# Reading a nanobody interface on a response regulator receiver protein

The starting design is a 113-residue nanobody that sits against a mostly helical face of its target, a response regulator receiver protein from Magnetobacterium.

Target sequence: MATKQMFVCCRKAIYQQLSLILKEYNKQIEVRYFGRTLELEEAIQRHEECCMLMLDSLMEKRPIFEFAKQLKQDCPDINTLLLVSSDATKDELVEVIEAKAVCGVLLIPFTSSQVEAYMTRICGVVNEETETPLHIKKIVTKK

Starting nanobody: QVQLVESGGGLVQPGRSLRLSCAASGYTIEFGPSAWYRQAPGKQRELVASILFSGKTDYADSVKGRFTISRDNGKNTVYLQMNSLKPEDTAVYYCNVGFEEYWGQGTQVTVSS

Predicted structure:
């Protein structure tokens, strides 16, 4: 079974943070980083597939919300996780959610737990290192 | 529903120019890729020119310097300006959008004396 491929199209500083989290998945996921939307478009044009596309809404000052909406129309099987700043307008977010263009929205800044939840939900993979986390535990209350 | 309507084809003499238009409805040209393809009798359809959401253009070697793809987002229309036409440019030209998802019905271009 081939390793799942994941696409990340975002500003370099965001990828630096993401790559630290994503490297815990290196046995299950091959991550492709696109520093420019042009490179992402070329991969999609070649029919390259991914289990998830992490897409930075502030990439290159382009209308990424509209691009994501139309991309889902063009590629109905694509699973986009849209990275947004806290400054994103409510109207922009509502439009992409109502169009069902994205599988989720991730606020910047984000935590490893938030990213890991989407990795499980969208790509169906789990962090094999969760049993030895650096100061992060799942707390389960049980009698 | 996506619809693409090509126009601007015809019969012209070698060395002349034509401008093809592709008006889109149900698809926003600005927010995705567009391309022109052509198919001559007995040949496979080939990419002529493309323009991506990012604005990057690309051209087949046989048309570089003679053909220009552009778009007018206000009219939701993609253009192919074809200069210095040669008999070997004779083909049906097709508009495409959405990473090969949507196609027009094509417009004939014939370059002949």
């Amino acid at each position: 079974m081939a390793t799942k491929q994941m696409f990340v199209c975002c500003r370099k500083a965001i990828y630096q943070q993401l790559s630290l989290i994503l490297k815990e998945y290196n046995k299950q996921i091959e991550v492709r980083y696109f520093g420019r939307t042009l490179e992402l478009e070329e991969a999609i044009q070649r029919h390259e597939e991914c289990c998830m596309l992490m897409l930075d809404s502030l990439m290159e000052k382009r209308p990424i919300f509209e691009f994501a909406k139309q991309l889902k129309q063009d590629c109905p099987d694509i699973n986009t996780l849209l990275l947004v700043s806290s400054d994103a307008t409510k109207d922009e977010l509502v439009e992409v959610i109502e169009a069902k263009a994205v599988c989720g929205v991730l606020l910047i800044p984000f935590t490893s737990s938030q990213v890991e939840a989407y990795m499980t939900r969208i790509c169906g993979v789990v962090n094999e290192e969760t049993e030895t986390p650096l100061h992060i535990k799942k707390i389960v209350t049980k009698k | 529903q996506v619809q693409l309507v090509e126009s601007g084809g015809g019969l012209v003499q070698p060395g002349r120019s034509l401008r093809l238009s592709c008006a889109a409805s149900g698809y926003t040209i600005e927010f995705g890729p567009s391309a022109w393809y052509r198919q001559a009798p007995g040949k496979q359809r080939e990419l002529v020119a493309s323009i991506l959401f990012s604005g990057k253009t690309d051209y087949a070697d046989s048309v570089k310097g003679r053909f220009t793809i552009s778009r007018d987002n206000g009219k939701n229309t993609v253009y192919l300006q074809m200069n210095s036409l040669k008999p070997e440019d004779t083909a049906v030209y097709y508009c495409n959008v959405g990473f090969e998802e949507y196609w027009g019905q094509g417009t004939q271009v014939t370059v002949s004396s």

Residues are numbered sequentially along each chain, not by an antibody scheme. In the nanobody's first binding loop, CDR1, Y27, T28 and F31 lie along target P63, E66, Q70 and D74. In CDR2, L52, F53 and S54 gather around target E41, while K56 forms a salt bridge with target E42. CDR3 rests F99 against target I44 and Q45.

Each round makes one substitution in the reference, meaning the best design so far, and is judged against it. All structures and binding outcomes here are computational predictions, and none has been measured.

## CDR3 and the CDR2 turn

Round 1. Binder Y102, in CDR3, only grazes target Q73 and D74. What does Y102V do?

Result: Predicted binding is reduced, and Y102 stays. The variant cannot be placed reliably on the target, and the tyrosine's faint contacts do not explain the loss.

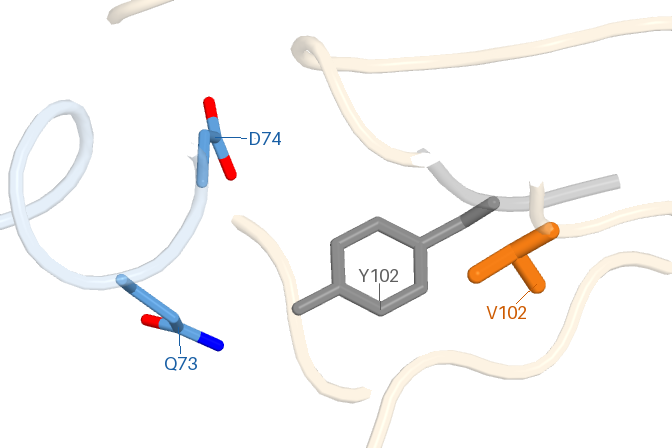
Y102V overlaid on the reference pose near target Q73 and D74, with the old side chain gray, the new one orange and target residues blue. Only one of the repeated predictions is pictured each time, with dashes for its possible hydrogen bonds; some don't hold up in repeat predictions, and the text doesn't count them.

Round 2. In CDR2, S54 touches target L38 and hydrogen bonds with E41 and R62. How does S54Y fare?

Result: The substitution is predicted to be deleterious and is dropped. No dependable pose emerges, but a large ring may be hard to fit where the loop's backbone runs so close to the target.

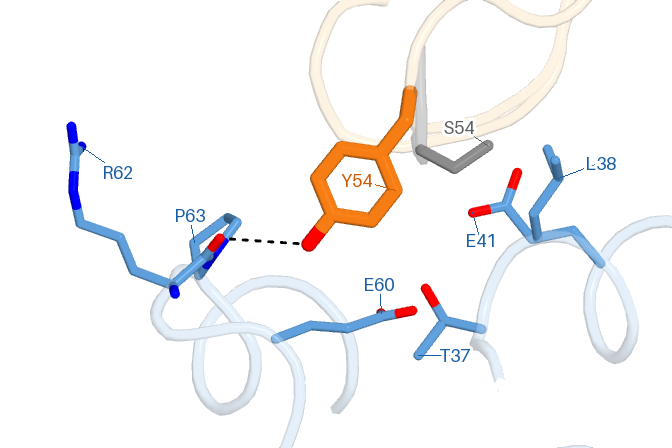
S54Y among target L38, E41, R62 and their neighbors.

Round 3. Binder F99 leans on I44 and Q45 of a target helix. What follows from F99A?

Result: The modelled interface deteriorates, so F99 remains. The variant's placement is uncertain, though alanine probably leaves the nonpolar surface of target I44 uncovered.

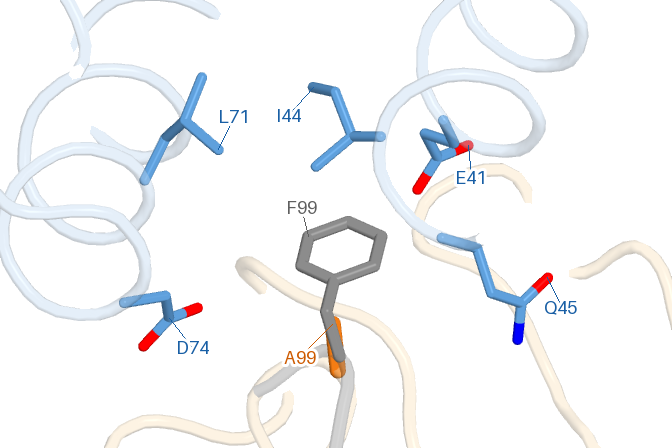
F99A overlaid on the reference pose, with target E41, I44, Q45, L71 and D74.

## CDR1 beside target Q70 and D74

Round 4. Binder T28 makes a backbone hydrogen bond to target Q70. What happens with T28S?

Result: Predicted binding is reduced, and threonine is retained. The complex is too uncertain to interpret, and since serine offers the same backbone, the original contact gives no clear explanation.

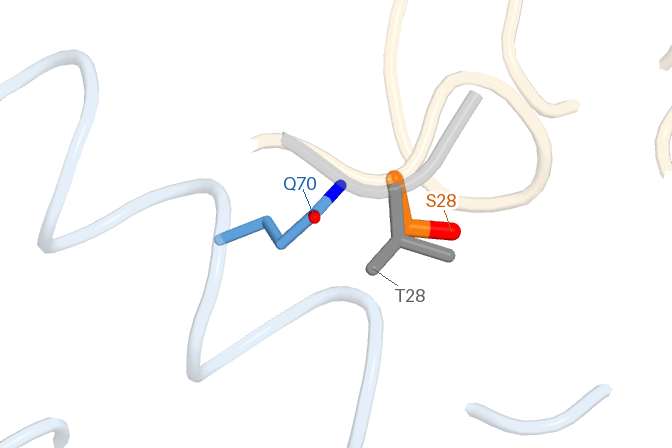
T28S next to target Q70.

Round 5. At the end of CDR1, P33 has only glancing contact with target D74. How does P33R compare?

Result: Predicted binding is improved, and P33R enters the reference. The arginine lies against target Q45 and hydrogen bonds to it. Binder F53 trades its packing against target E41 for T37, while binder F99 and Y102 settle against target D74 and Q73, respectively. A long hydrogen bond donor probably helps by reaching a partner that proline cannot.

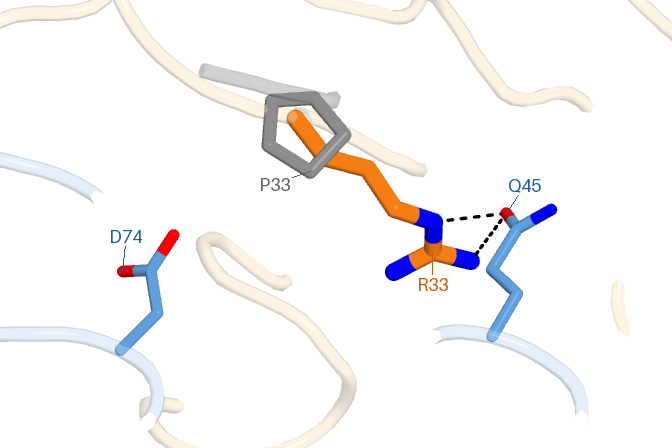
P33R with target Q45 and D74.

## Along the target helix from T37 to Q45

Round 6. Binder L52 rests against target E41. What is the effect of L52H?

Result: The modelled interface deteriorates sharply, and the reference stands. There is no trustworthy pose to inspect. Histidine may be too polar to replace leucine against the carbon stem of the glutamate.

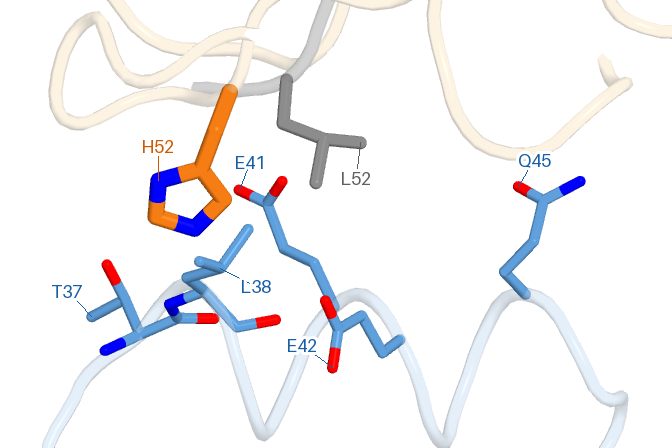
L52H facing target L38, E41, E42 and Q45.

Round 7. Binder F53 nestles among target T37, R62, P63, I64 and F67, with backbone hydrogen bonds to E41 and R62. What does F53L change?

Result: Predicted binding is greatly reduced, so F53 stays. The variant finds no convincing placement. Leucine is also hydrophobic, which suggests that this pocket needs the size and flat shape of the ring.

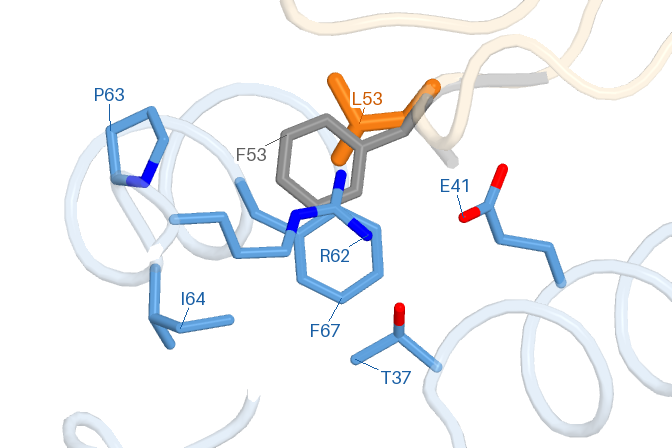
F53L surrounded by target T37, E41, R62, P63, I64 and F67.

Round 8. Binder R33 touches target Q45 and hydrogen bonds with it. How does the design respond to R33Y?

Result: The substitution is predicted to be strongly deleterious and is discarded. With the pose unresolved, one plausible reading is that a rigid ring cannot present its hydrogen bonding group as flexible arginine does.

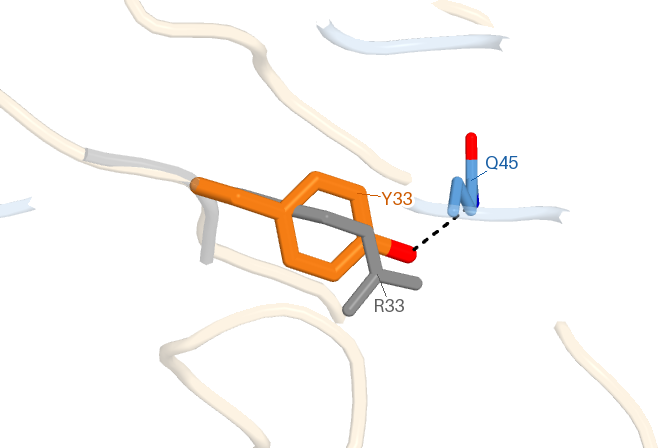
R33Y beside target Q45.

Round 9. Binder L52 still lies against target E41. What comes of L52Y?

Result: The modelled interface improves, making P33R+L52Y the reference. Tyrosine covers target L38 as well as E41, and binder E100 gains a hydrogen bond to target Q45. The broader packing apparently outweighs losing the salt bridge from binder K56 to target E42, along with F53's contact with target T37 and backbone bond to R62. Given the histidine outcome, a ring alone seems insufficient.

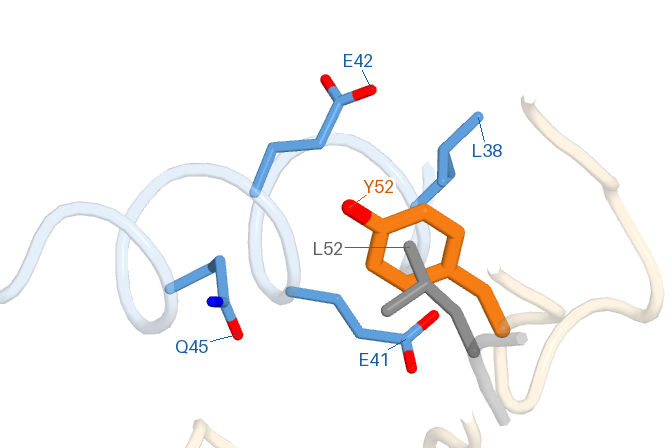
L52Y alongside target L38, E41, E42 and Q45.

## Along the target from P63 to P76

Round 10. In CDR3, E101 just brushes target D74. What does E101R do here?

Result: Predicted binding is greatly improved, and the reference becomes P33R+L52Y+E101R. The arginine stretches over target D74 and P76 and hydrogen bonds to the backbone of Q73, while binder Y102 gains packing against that same glutamine. The likely benefit combines longer reach with a positive charge replacing a negative one beside an aspartate.

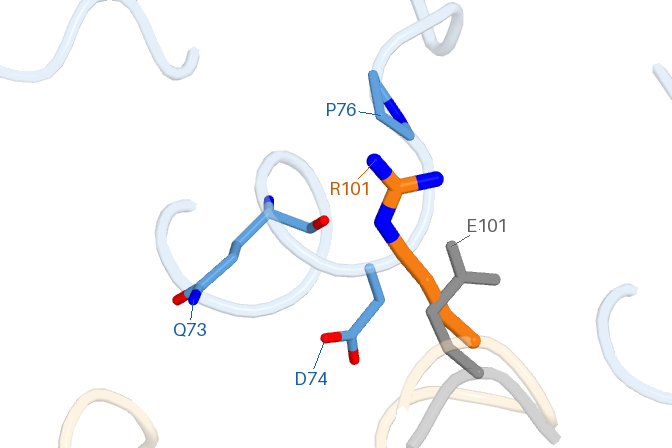
E101R with target Q73, D74 and P76.

Round 11. Binder Y27 lies across target Q70 and D74 and hydrogen bonds to the latter. How does Y27H fare?

Result: The substitution is predicted to be neutral and is not adopted. Histidine hydrogen bonds to both target residues and still rests on Q70. Losses elsewhere, including the bond from binder R101 to target Q73, may offset its gains.

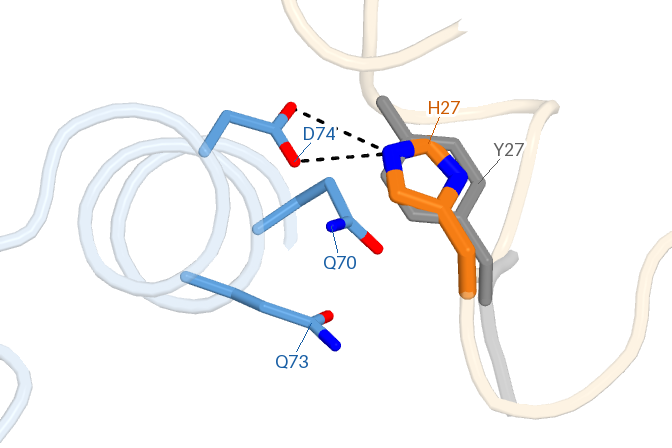
Y27H near target Q70, Q73 and D74.

Round 12. Binder F31 covers target P63, E66 and Q70. What happens with F31M?

Result: Predicted binding is essentially unchanged, and F31 remains. Methionine covers the same residues, suggesting that this patch needs nonpolar bulk more than an aromatic ring.

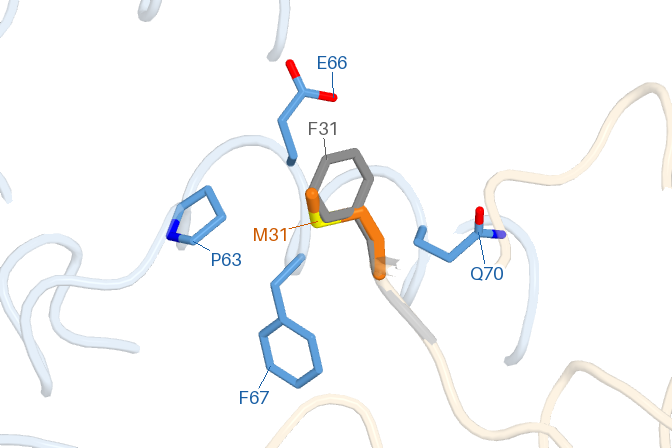
F31M against target P63, E66, F67 and Q70.

## CDR2 around target L38 and E41

Round 13. Binder Y52 spans target L38 and E41. What is the effect of Y52K?

Result: Predicted binding is sharply reduced, so tyrosine stays. Lysine keeps contact with target E41 and hydrogen bonds to Q45, but gives up L38. Although the nearby target surface is acidic, the variants at this position together suggest that a broad nonpolar surface matters more than a complementary charge.

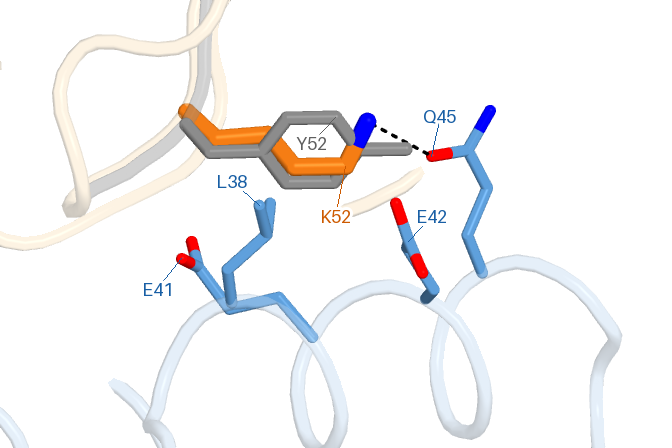
Y52K facing target L38, E41, E42 and Q45.

Round 14. Binder S54 now meets target E41 and R62 through backbone hydrogen bonds. How does S54W compare?

Result: The modelled interface deteriorates markedly, and serine is kept. Tryptophan presses against target R36, L38 and R62, but the backbone bonds disappear. A bulky ring probably displaces the turn, which would also fit the S54Y outcome.

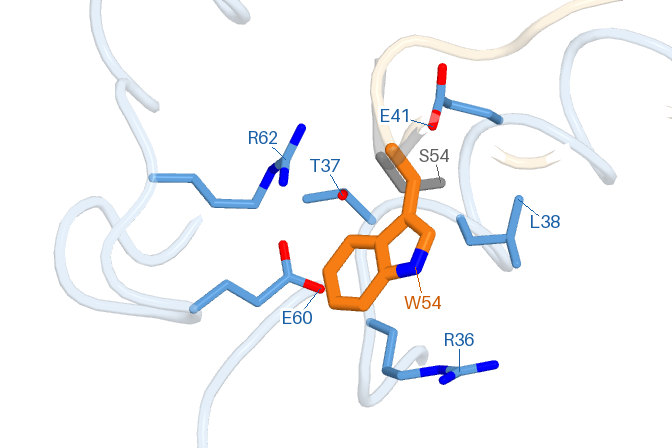
S54W among target R36, L38, E41, R62 and nearby residues.

## CDR1 and CDR2 side by side

Round 15. Binder G26 makes a backbone hydrogen bond to target Q73. What follows from G26Y?

Result: Predicted binding is about the same, and the reference keeps glycine. The backbone bond persists and the ring adds no contact of its own, so the side chain seems to matter little.

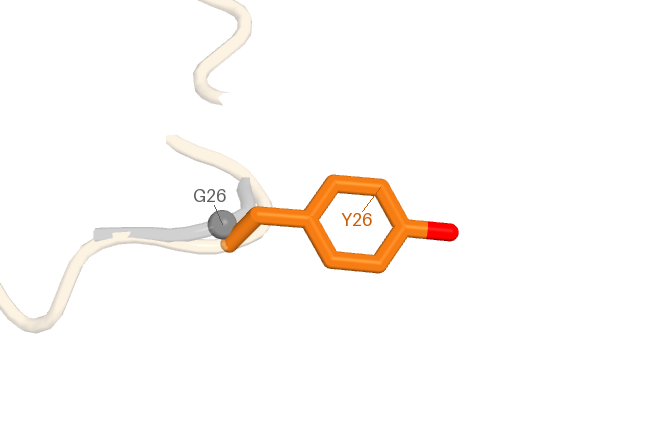
G26Y, with no target residue close enough to be drawn.

Round 16. Binder F31 sits over target P63, E66 and Q70. What does F31Y change?

Result: This substitution is predicted to be neutral and is not carried forward. Tyrosine touches the same patch, although binder S54 loses its backbone bond to target E41. As with methionine, similar coverage appears to be enough.

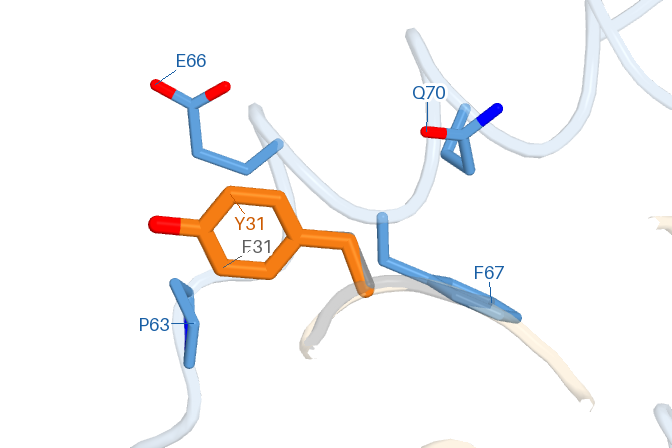
F31Y beside target P63, E66, F67 and Q70.

Round 17. Binder T28 still has its backbone hydrogen bond to target Q70. How does T28S fare in the current reference?

Result: Predicted binding is effectively unchanged, and T28 stays. Serine loses the bond and only skims target Q70. The same substitution was predicted to be deleterious in round 4, so the contacts gained since may have made the interface less dependent on this position.

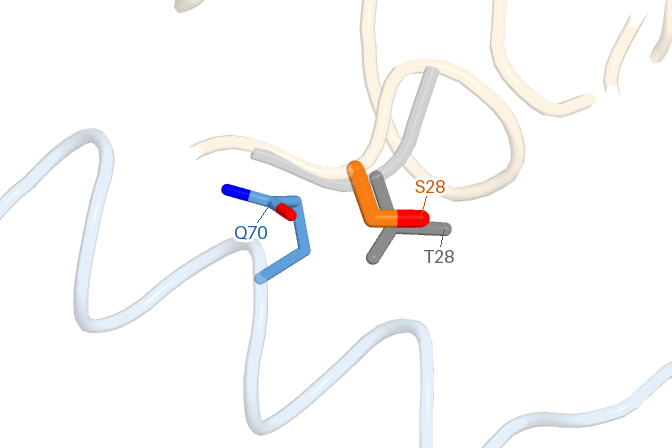
T28S shown with target Q70.

Round 18. The backbone of binder S54 hydrogen bonds to target E41 and R62. What comes of S54D?

Result: The modelled interface holds about level, and the reference is retained. Aspartate loses the bond to target E41, but keeps the one to R62 and rests against that arginine. Its compact size probably suits the turn better than the large rings did.

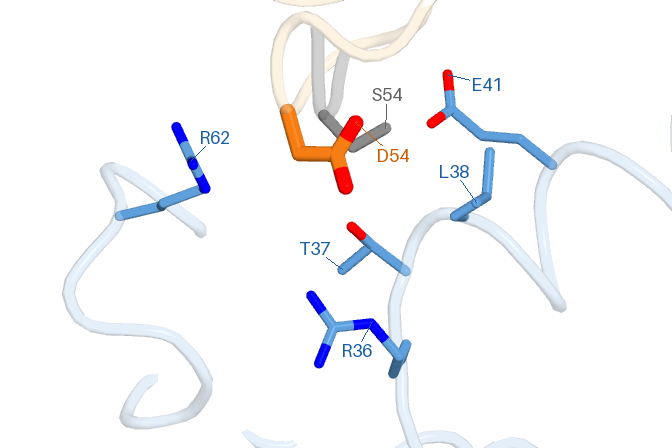
S54D with target R36, T37, L38, E41 and R62.

## The whole interface

The best design is P33R+L52Y+E101R, with one substitution in each binding loop. Its predicted binding is greatly improved over the start, and its interface is modelled with confidence.

Final nanobody: QVQLVESGGGLVQPGRSLRLSCAASGYTIEFGRSAWYRQAPGKQRELVASIYFSGKTDYADSVKGRFTISRDNGKNTVYLQMNSLKPEDTAVYYCNVGFERYWGQGTQVTVSS

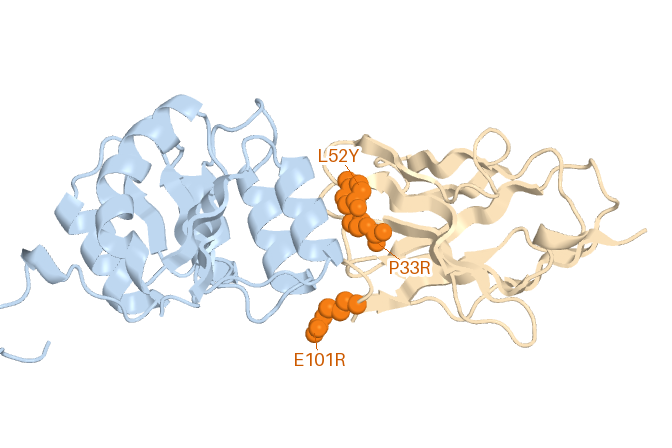
The final complex, with the target pale blue, the binder pale orange and the side chains of P33R+L52Y+E101R as orange spheres.

The predictions favor an aromatic core on the binder: F53 in the pocket lined by target T37, R62, P63, I64 and F67, Y52 across target L38 and E41, and F99 over target I44 and Q45. Beside that core they favor arginine at binder position 33, reaching target Q45, and at position 101, meeting target Q73, D74 and P76. The latter brings the largest predicted gain. Next to it, binder position 102 does better with tyrosine than with valine.

Much of CDR1 is more permissive in the models. Position 31 accepts phenylalanine, methionine or tyrosine, position 27 accepts tyrosine or histidine as a hydrogen bonding partner for target D74, and position 26 takes glycine or tyrosine. Serine at position 28 is tolerated in the final design but not in the starting one.

The predictions argue against shrinking binder F53 or F99, putting histidine or lysine at position 52, or replacing R33 with tyrosine. At binder position 54 they disfavor bulky rings, preferring a compact residue such as serine or aspartate that lets the backbone keep its hydrogen bond to target R62.